Antibody variants against a YruB-family glutaredoxin-like protein

A methionine in a loop is the most distinctive residue of this site on a bacterial glutaredoxin-like protein of the YruB family. Its flexible, nonpolar side chain meets both the heavy chain (HC) and the light chain (LC) of the binder, an antibody Fv. The structures and binding effects described here are a computational model's plausible estimates, and none has been measured.

Target sequence: MKVTVYSTTTCPFCRMLRDYLYSKSIQYEDVLLEEHPDRVDEAVSNSAHMGVPVTVVINDDGSKQTVIGFNKEKLDQIFK

Starting design: VH: QVQLVQSGAEVKKPGASVKVSCKAFGYTSTFYAIHWVRQAPGQGLEWVGWIYRGQPITRYAQKFQGRVTMTRDTSISTAYMELSRLRSDDTAVYYCARSDVFPNEGLDSWGQGTMVTVSS VL: DIQMTQSPSSVSASVGDRVTIACQASQYVGYDLNWYQQRPGKAPQLLIYAASRLHSGVPSRFSGSGSGTDFTLTINSLQPEDFATYYCQQQSEPPYTFGGGTKLEIK

Co-folded model of the target and the binder:
Amino acid sequence: MKVTVYSTTTCPFCRMLRDYLYSKSIQYEDVLLEEHPDRVDEAVSNSAHMGVPVTVVINDDGSKQTVIGFNKEKLDQIFK
Amino acid sequence: QVQLVQSGAEVKKPGASVKVSCKAFGYTSTFYAIHWVRQAPGQGLEWVGWIYRGQPITRYAQKFQGRVTMTRDTSISTAYMELSRLRSDDTAVYYCARSDVFPNEGLDSWGQGTMVTVSS
Amino acid sequence: DIQMTQSPSSVSASVGDRVTIACQASQYVGYDLNWYQQRPGKAPQLLIYAASRLHSGVPSRFSGSGSGTDFTLTINSLQPEDFATYYCQQQSEPPYTFGGGTKLEIK
Repeated sequence: MKVTVYSTTTCPFCRMLRDYLYSKSIQYEDVLLEEHPDRVDEAVSNSAHMGVPVTVVINDDGSKQTVIGFNKEKLDQIFK
Repeated sequence: QVQLVQSGAEVKKPGASVKVSCKAFGYTSTFYAIHWVRQAPGQGLEWVGWIYRGQPITRYAQKFQGRVTMTRDTSISTAYMELSRLRSDDTAVYYCARSDVFPNEGLDSWGQGTMVTVSS
Repeated sequence: DIQMTQSPSSVSASVGDRVTIACQASQYVGYDLNWYQQRPGKAPQLLIYAASRLHSGVPSRFSGSGSGTDFTLTINSLQPEDFATYYCQQQSEPPYTFGGGTKLEIK
């Protein structure tokens, strides 16, 4: 399982998501878009959504799941 | 400030297509989307879809899927919405509106609207 | 799709009044809720984004509150130029649906 989060430093939902992932001991790449503007196209391409945070999960079987925003119910389904 | 200027009013017959343009002026952000929102006479706002400027990534409301195509030409800062197989209930003012992807601060700039009338 | 329900559909009020408009989402949208003002014959204009953040240039008599599914737009000390229709919109997930609108009429 590979987890990538597209986020900003000051976004409140991004902070909530980081706290959630920490509480579940989930390893993830945190792509801070202030520091990586070259990855904004990637964030939009993965979600077809206008905002952050965006969580992309690539499972060991290669399947991909995307969570837009801080959706605890969907995150709980993924990170049981 | 950012200004969005749309193409002029259109009168179409049922079964035809219409293509509305939306040109952006005074733009300084590099990461934004153009949304299309329509309003039938005396009715509320209805979201049609959006297109991202950076890549030609689109999303359409389900009721328009298969009839709408959104494109853009970044060399002239212009987005387009084409709606096909028109019917009388497509009569509406069609607005383009802009939002940043990052940070997303809502639809902060709107075009003046393009009236599309579909009548036999 | 997320359905947005506004209430009331119309309201009559006097200059100086406080007006409150409600918006309810059919599922969780967090804080991803915007408010727009549309004056007769004009394009909509953004008032509030992220549930409570005032857009640049919007008078401080406008405020937004709420999170999750229930949201409120409040206009304090209503002015004559506030005669308009108000729409909420969720931006939590596409399609970014609007509420049905609330028409504010000056009594």

Numbering is sequential along each chain, and binder residues carry an HC or LC label. The methionine, target M50, initially touches HC A33, HC W50, HC V101, HC N104 and LC Y96. Nearby, CDR-H2 lies against the target helix bearing V40, D41 and V44, while CDR-L1 reaches target F13. Each variant is built from and compared with the reference, the best design so far.

HC Y52K + HC I57Y + LC Y31F scores far below the starting design. In the reference, HC Y52 hydrogen-bonds to target D41 and rests on V44, HC I57 covers target V44, S45 and A48, and LC Y31 meets target F13. The variant cannot be placed reliably, so its contacts are unknown. Losing a ring and adding bulk in CDR-H2 may spoil the fit to the helix, but no single substitution can be blamed. None is kept.

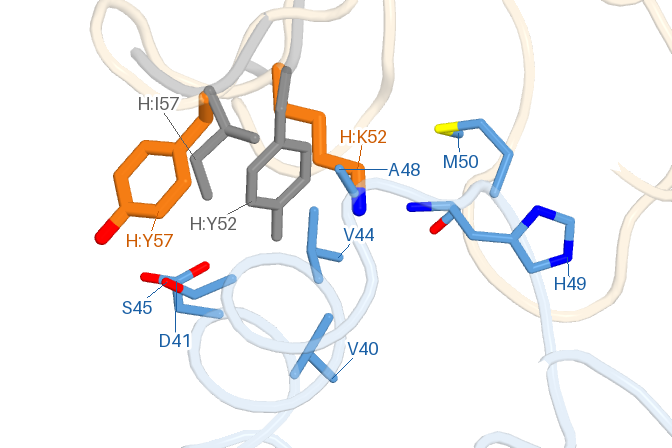
HC Y52K + HC I57Y laid onto the reference pose near target D41, V44 and A48, with old side chains gray, new ones orange and target residues blue. Each close-up shows one of several predicted models, with close polar atoms joined by dashes; a bond that most other predictions lack is treated as absent in the text.

HC Y52F + HC S99M leaves predicted affinity about the same. Phenylalanine still lies against target D41 and V44 but lacks the hydroxyl for the hydrogen bond. In CDR-H3, methionine packs against target M50, which serine only grazed, while HC V101 and HC N104 each lose some packing. Gains and losses may cancel, and the reference stands.

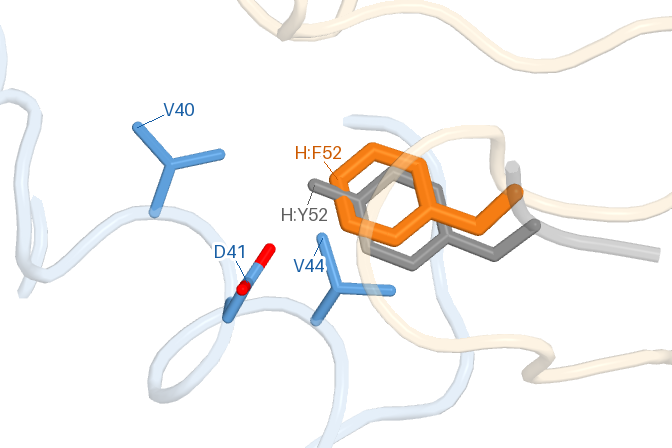
HC Y52F beside target V40, D41 and V44.

LC S92M also scores level with the reference. This CDR-L3 serine skims target H49 and I68, and methionine extends that faint contact to F70 and N71. Elsewhere, some packing is gained and LC Y96 loses its packing against target M50. Extra reach without a close fit seems to offer little, and the substitution is dropped.

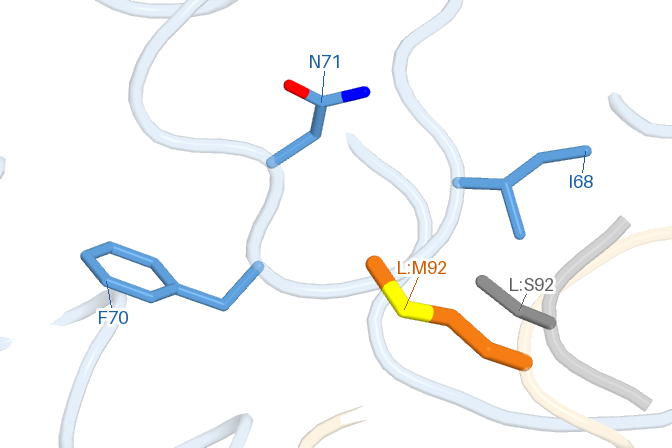
LC S92M near target I68, F70 and N71.

With HC Q55A + HC S99Q, predicted affinity rises. Alanine in CDR-H2 gives up the contact with target D41 and only brushes S45. Glutamine at HC 99 is long enough to lie against target M50. HC Y52 now meets that methionine too, although HC N104 and LC Y96 stop packing against it. A better fit around M50 is a plausible cause, but trimming HC 55 could also help. Both substitutions enter the reference.

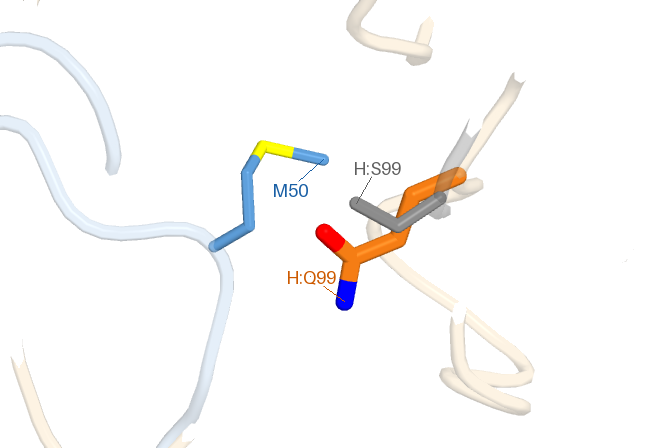
HC S99Q beside target M50.

HC Y52D + HC R59H + HC V101I is predicted to impair binding severely. The original residues contact target D41, V44 and M50 from HC 52, A48 from HC 59, and V40 and M50 from HC 101. No dependable pose emerges for their replacements. Aspartate would remove the ring and put a negative charge near target D41, a likely liability, though the other changes may contribute. The variant is set aside.

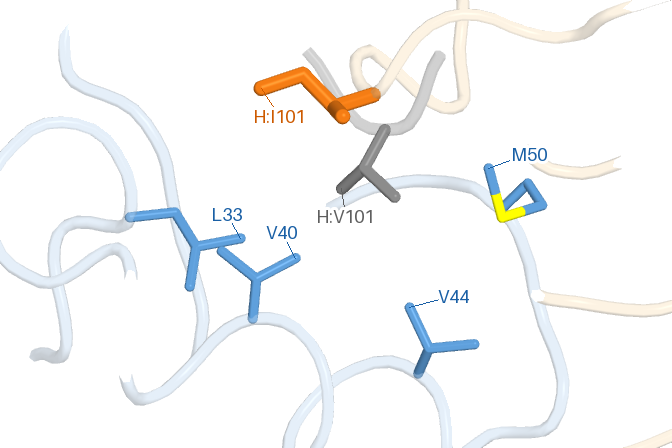
HC V101I laid onto the reference pose near target L33, V40, V44 and M50.

HC F102L scores above the reference. Phenylalanine in CDR-H3 touches target L33 and V40, whereas leucine keeps L33 and exchanges V40 for E34. Because this substitution comes alone, the predicted gain belongs to it. The smaller, branched side chain probably fits this target loop better than a flat ring, and it is carried forward.

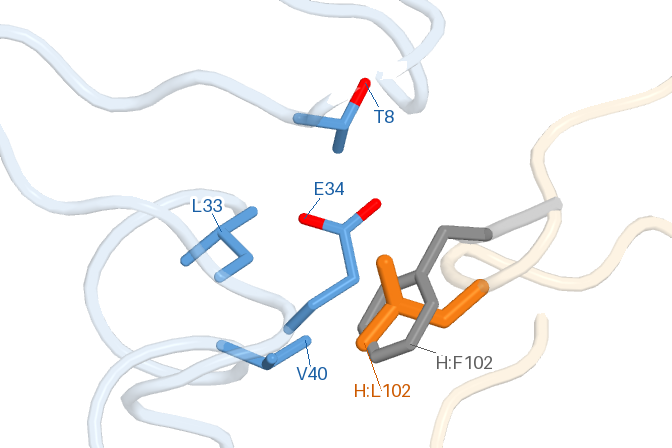
HC F102L among target T8, L33, E34 and V40.

With HC Y52F alone, predicted affinity falls. The ring still contacts target D41, V44 and M50, but the hydrogen bond to D41 disappears. This suggests that the hydroxyl earns its place as a donor to the carboxylate. In the earlier pairing, HC S99M may have masked the loss, although the reference also differed then. Tyrosine stays.

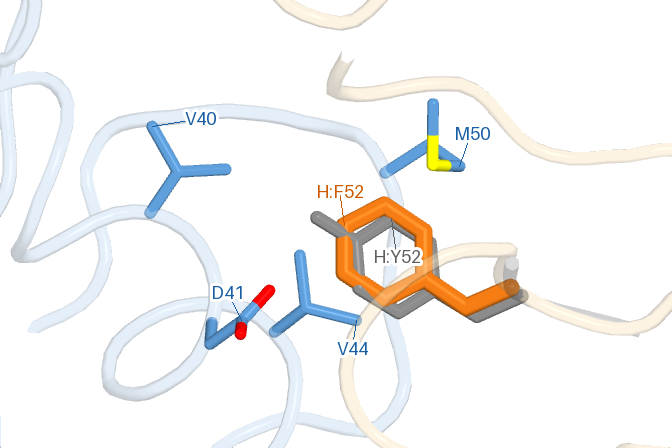
HC Y52F with target V40, D41, V44 and M50.

HC A33L + HC Q99V scores far below the reference. Alanine in CDR-H1 sits against target M50, yet the larger leucine only grazes M50 and V44. Valine maintains the contact from HC 99 to the methionine. The pose shifts, separating HC W50 from target M50 and HC I57 from target A48, and breaking the hydrogen bond between LC Y96 and target H49. Leucine may crowd a tight space, but valine's share is unknown. Neither is retained.

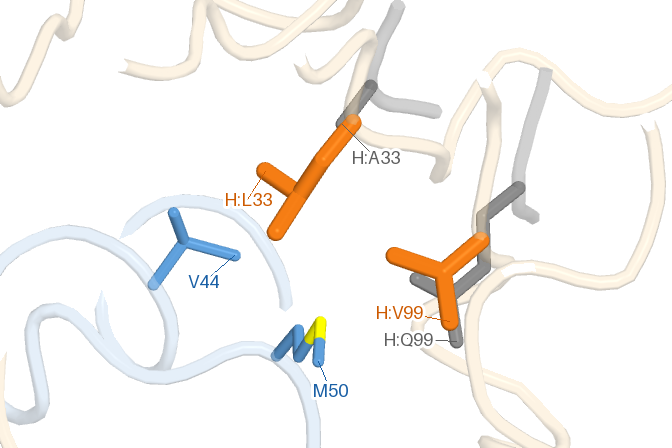
HC A33L + HC Q99V beside target V44 and M50.

HC V101Q + HC L102I + LC P94H makes little difference to predicted binding. Glutamine preserves valine's contacts with target V40 and M50 and adds a hydrogen bond to the G51 backbone. Isoleucine holds target L33 but loses E34, and histidine, like the proline before it, remains marginal near target A48. Even with added LC packing elsewhere, the new bond brings no net gain, so the reference is unchanged.

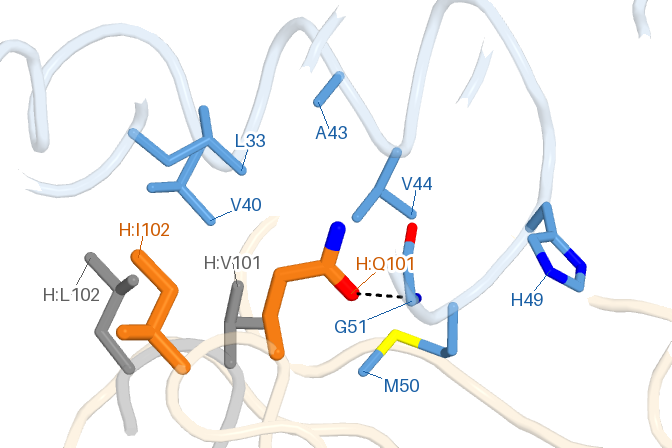
HC V101Q + HC L102I near target L33, V40, M50 and G51.

For HC D100S + LC S92L, predicted affinity falls sharply. HC D100 only brushes target M50, and serine makes no lasting contact. LC 92 stays at the fringe, near target H49 and I68. These direct contacts explain little, but the hydrogen bond to the target M50 backbone passes from HC N104 to HC Q99, hinting that the aspartate helps shape CDR-H3. The pair is discarded.

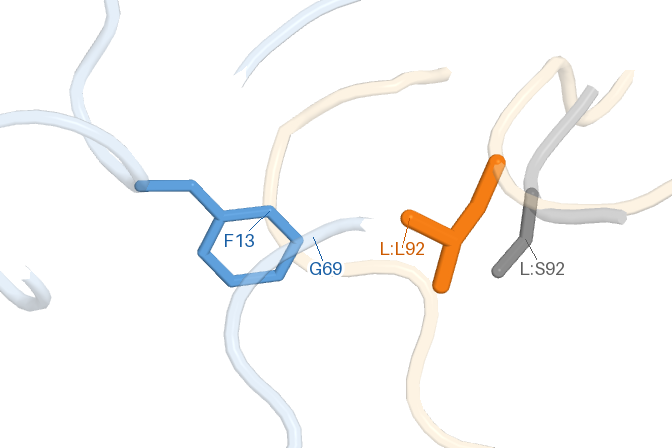
LC S92L with target F13 and G69.

HC A33L + HC N104Q + LC Y28M is predicted to impair binding greatly. Leucine here keeps alanine's contact with target M50, but HC W50 loses target V44 and H49. Glutamine, a methylene longer than asparagine, touches target M50 without bonding to its backbone. In CDR-L1, methionine loses tyrosine's contact with target F13. Crowding, the missing bond and the lost aromatic contact could each matter, and the reference holds.

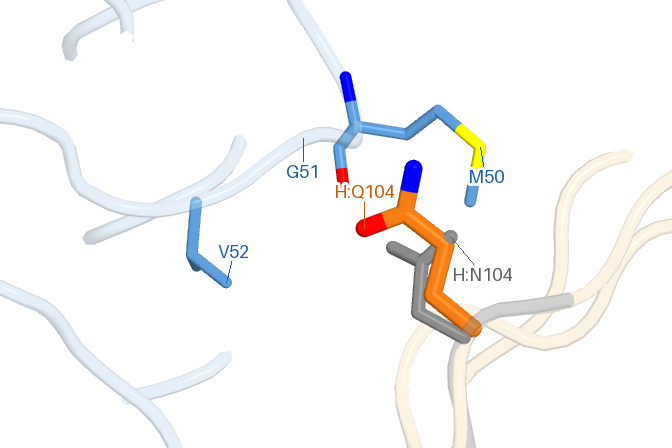
HC N104Q beside target M50, G51 and V52.

HC H35R + HC V101I + LC Y28F scores below the reference. Histidine has no stable target contact, and arginine scarcely reaches target M50. Isoleucine keeps M50 but loses target V40, while phenylalanine leaves target F13 for a glancing contact with F70. HC Q99 also loses the methionine, perhaps because a bulky, charged arginine disturbs its surroundings. All three are left behind.

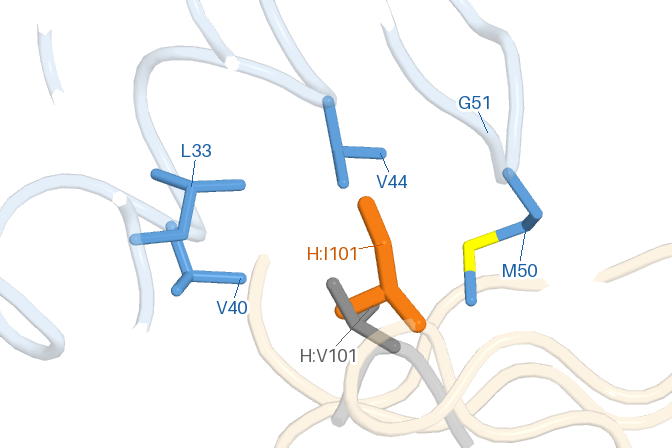
HC V101I among target L33, V40, V44 and M50.

HC R59K + LC Q91L + LC S92L is predicted to improve binding. Arginine packs against target A48 and bonds to its backbone, whereas lysine hardly reaches it. Both CDR-L3 leucines stay in light contact with target H49, as their predecessors were. Elsewhere, LC R53 gains target P12, and HC I57 takes over target V44 from HC W50. The contacts offer no clear explanation, but all three substitutions join the reference. Since LC S92L is tolerated here, HC D100S becomes the likelier cause of that earlier pair's fall.

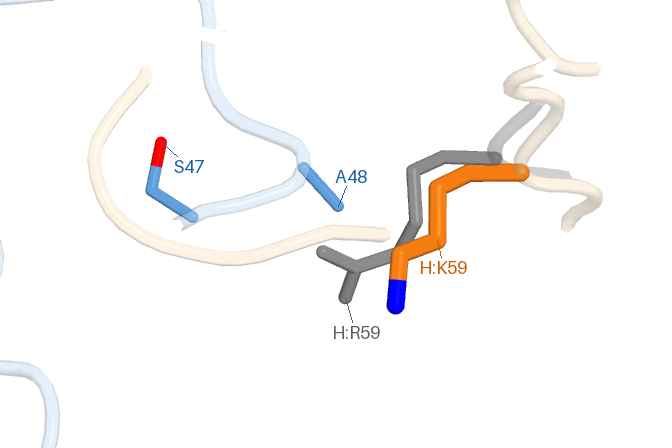
HC R59K next to target S47 and A48.

With LC Y31I, predicted affinity holds steady. Isoleucine keeps tyrosine's contact with target F13 and adds P12, suggesting that an aliphatic surface can serve here. Meanwhile, LC R53 loses target P12, and LC Y96 loses both its packing and its hydrogen bond with target H49. These changes may balance, and tyrosine is retained.

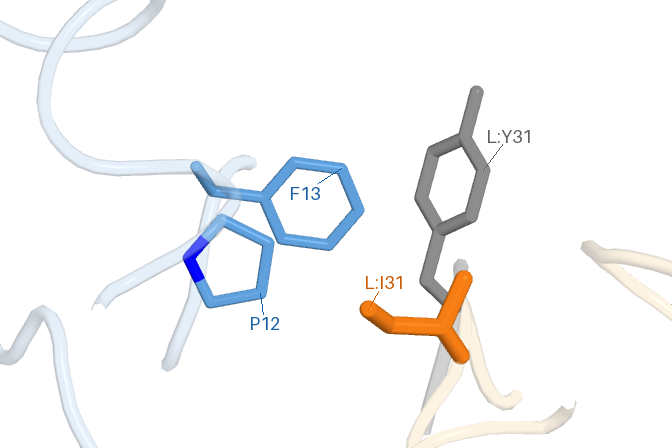
LC Y31I beside target P12 and F13.

HC L102K scores below the reference. Lysine might seem a natural partner for target E34, but it forms no salt bridge in the model and loses leucine's contact there, keeping only L33. A charged group probably suits this spot less well than a compact nonpolar one, and leucine stays.

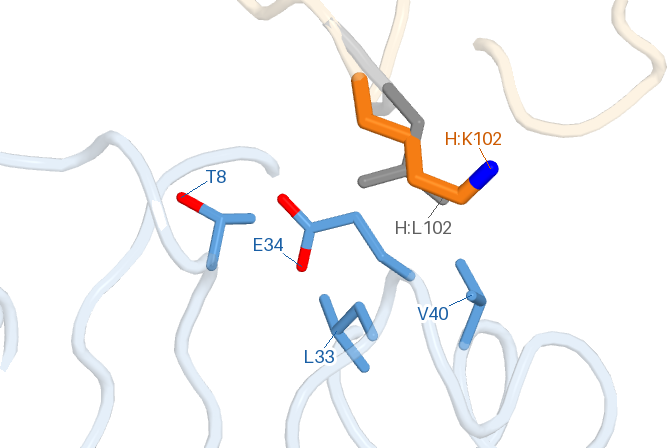
HC L102K among target T8, L33, E34 and V40.

The best design overall carries HC Q55A + HC R59K + HC S99Q + HC F102L + LC Q91L + LC S92L. It scores far above the start, and its interface is predicted with moderate confidence.

Final design: VH: QVQLVQSGAEVKKPGASVKVSCKAFGYTSTFYAIHWVRQAPGQGLEWVGWIYRGAPITKYAQKFQGRVTMTRDTSISTAYMELSRLRSDDTAVYYCARQDVLPNEGLDSWGQGTMVTVSS VL: DIQMTQSPSSVSASVGDRVTIACQASQYVGYDLNWYQQRPGKAPQLLIYAASRLHSGVPSRFSGSGSGTDFTLTINSLQPEDFATYYCQQLLEPPYTFGGGTKLEIK

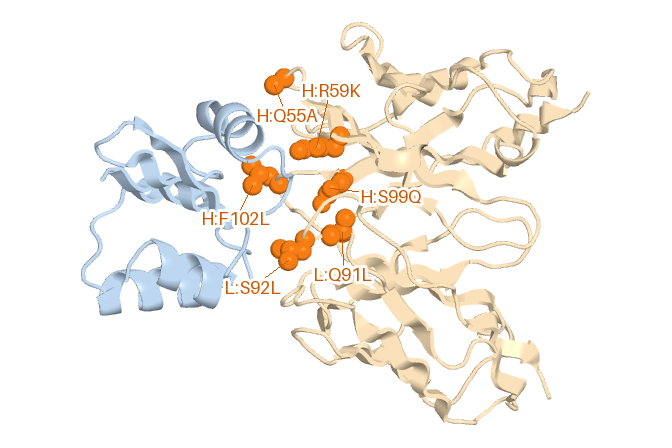
The final complex, with the target pale blue, the binder pale orange and side chains that differ from the start as orange spheres.

The predictions favor a binder that surrounds target M50 without crowding it: a small alanine at HC 33, tryptophan at HC 50, glutamine at HC 99, valine at HC 101, and asparagine at HC 104 to bond with the backbone. These preferences rest on contacts and combined substitutions. The clearest evidence, from single substitutions, supports tyrosine at HC 52, whose hydroxyl reaches target D41, and leucine at HC 102 against target L33 and E34.

Around that core, HC F31 and HC I57 give the target helix nonpolar cover, LC Y96 meets target H49, and either tyrosine or isoleucine at LC 31 suits target F13. Lysine at HC 59 and leucines at LC 91 and LC 92 are favored as a set. The predictions argue against removing the HC 52 hydroxyl or placing phenylalanine or lysine at HC 102. More tentatively, they disfavor charge at HC 52, bulk at HC 33, and changes to HC D100 or HC N104 that disturb how CDR-H3 meets the target backbone.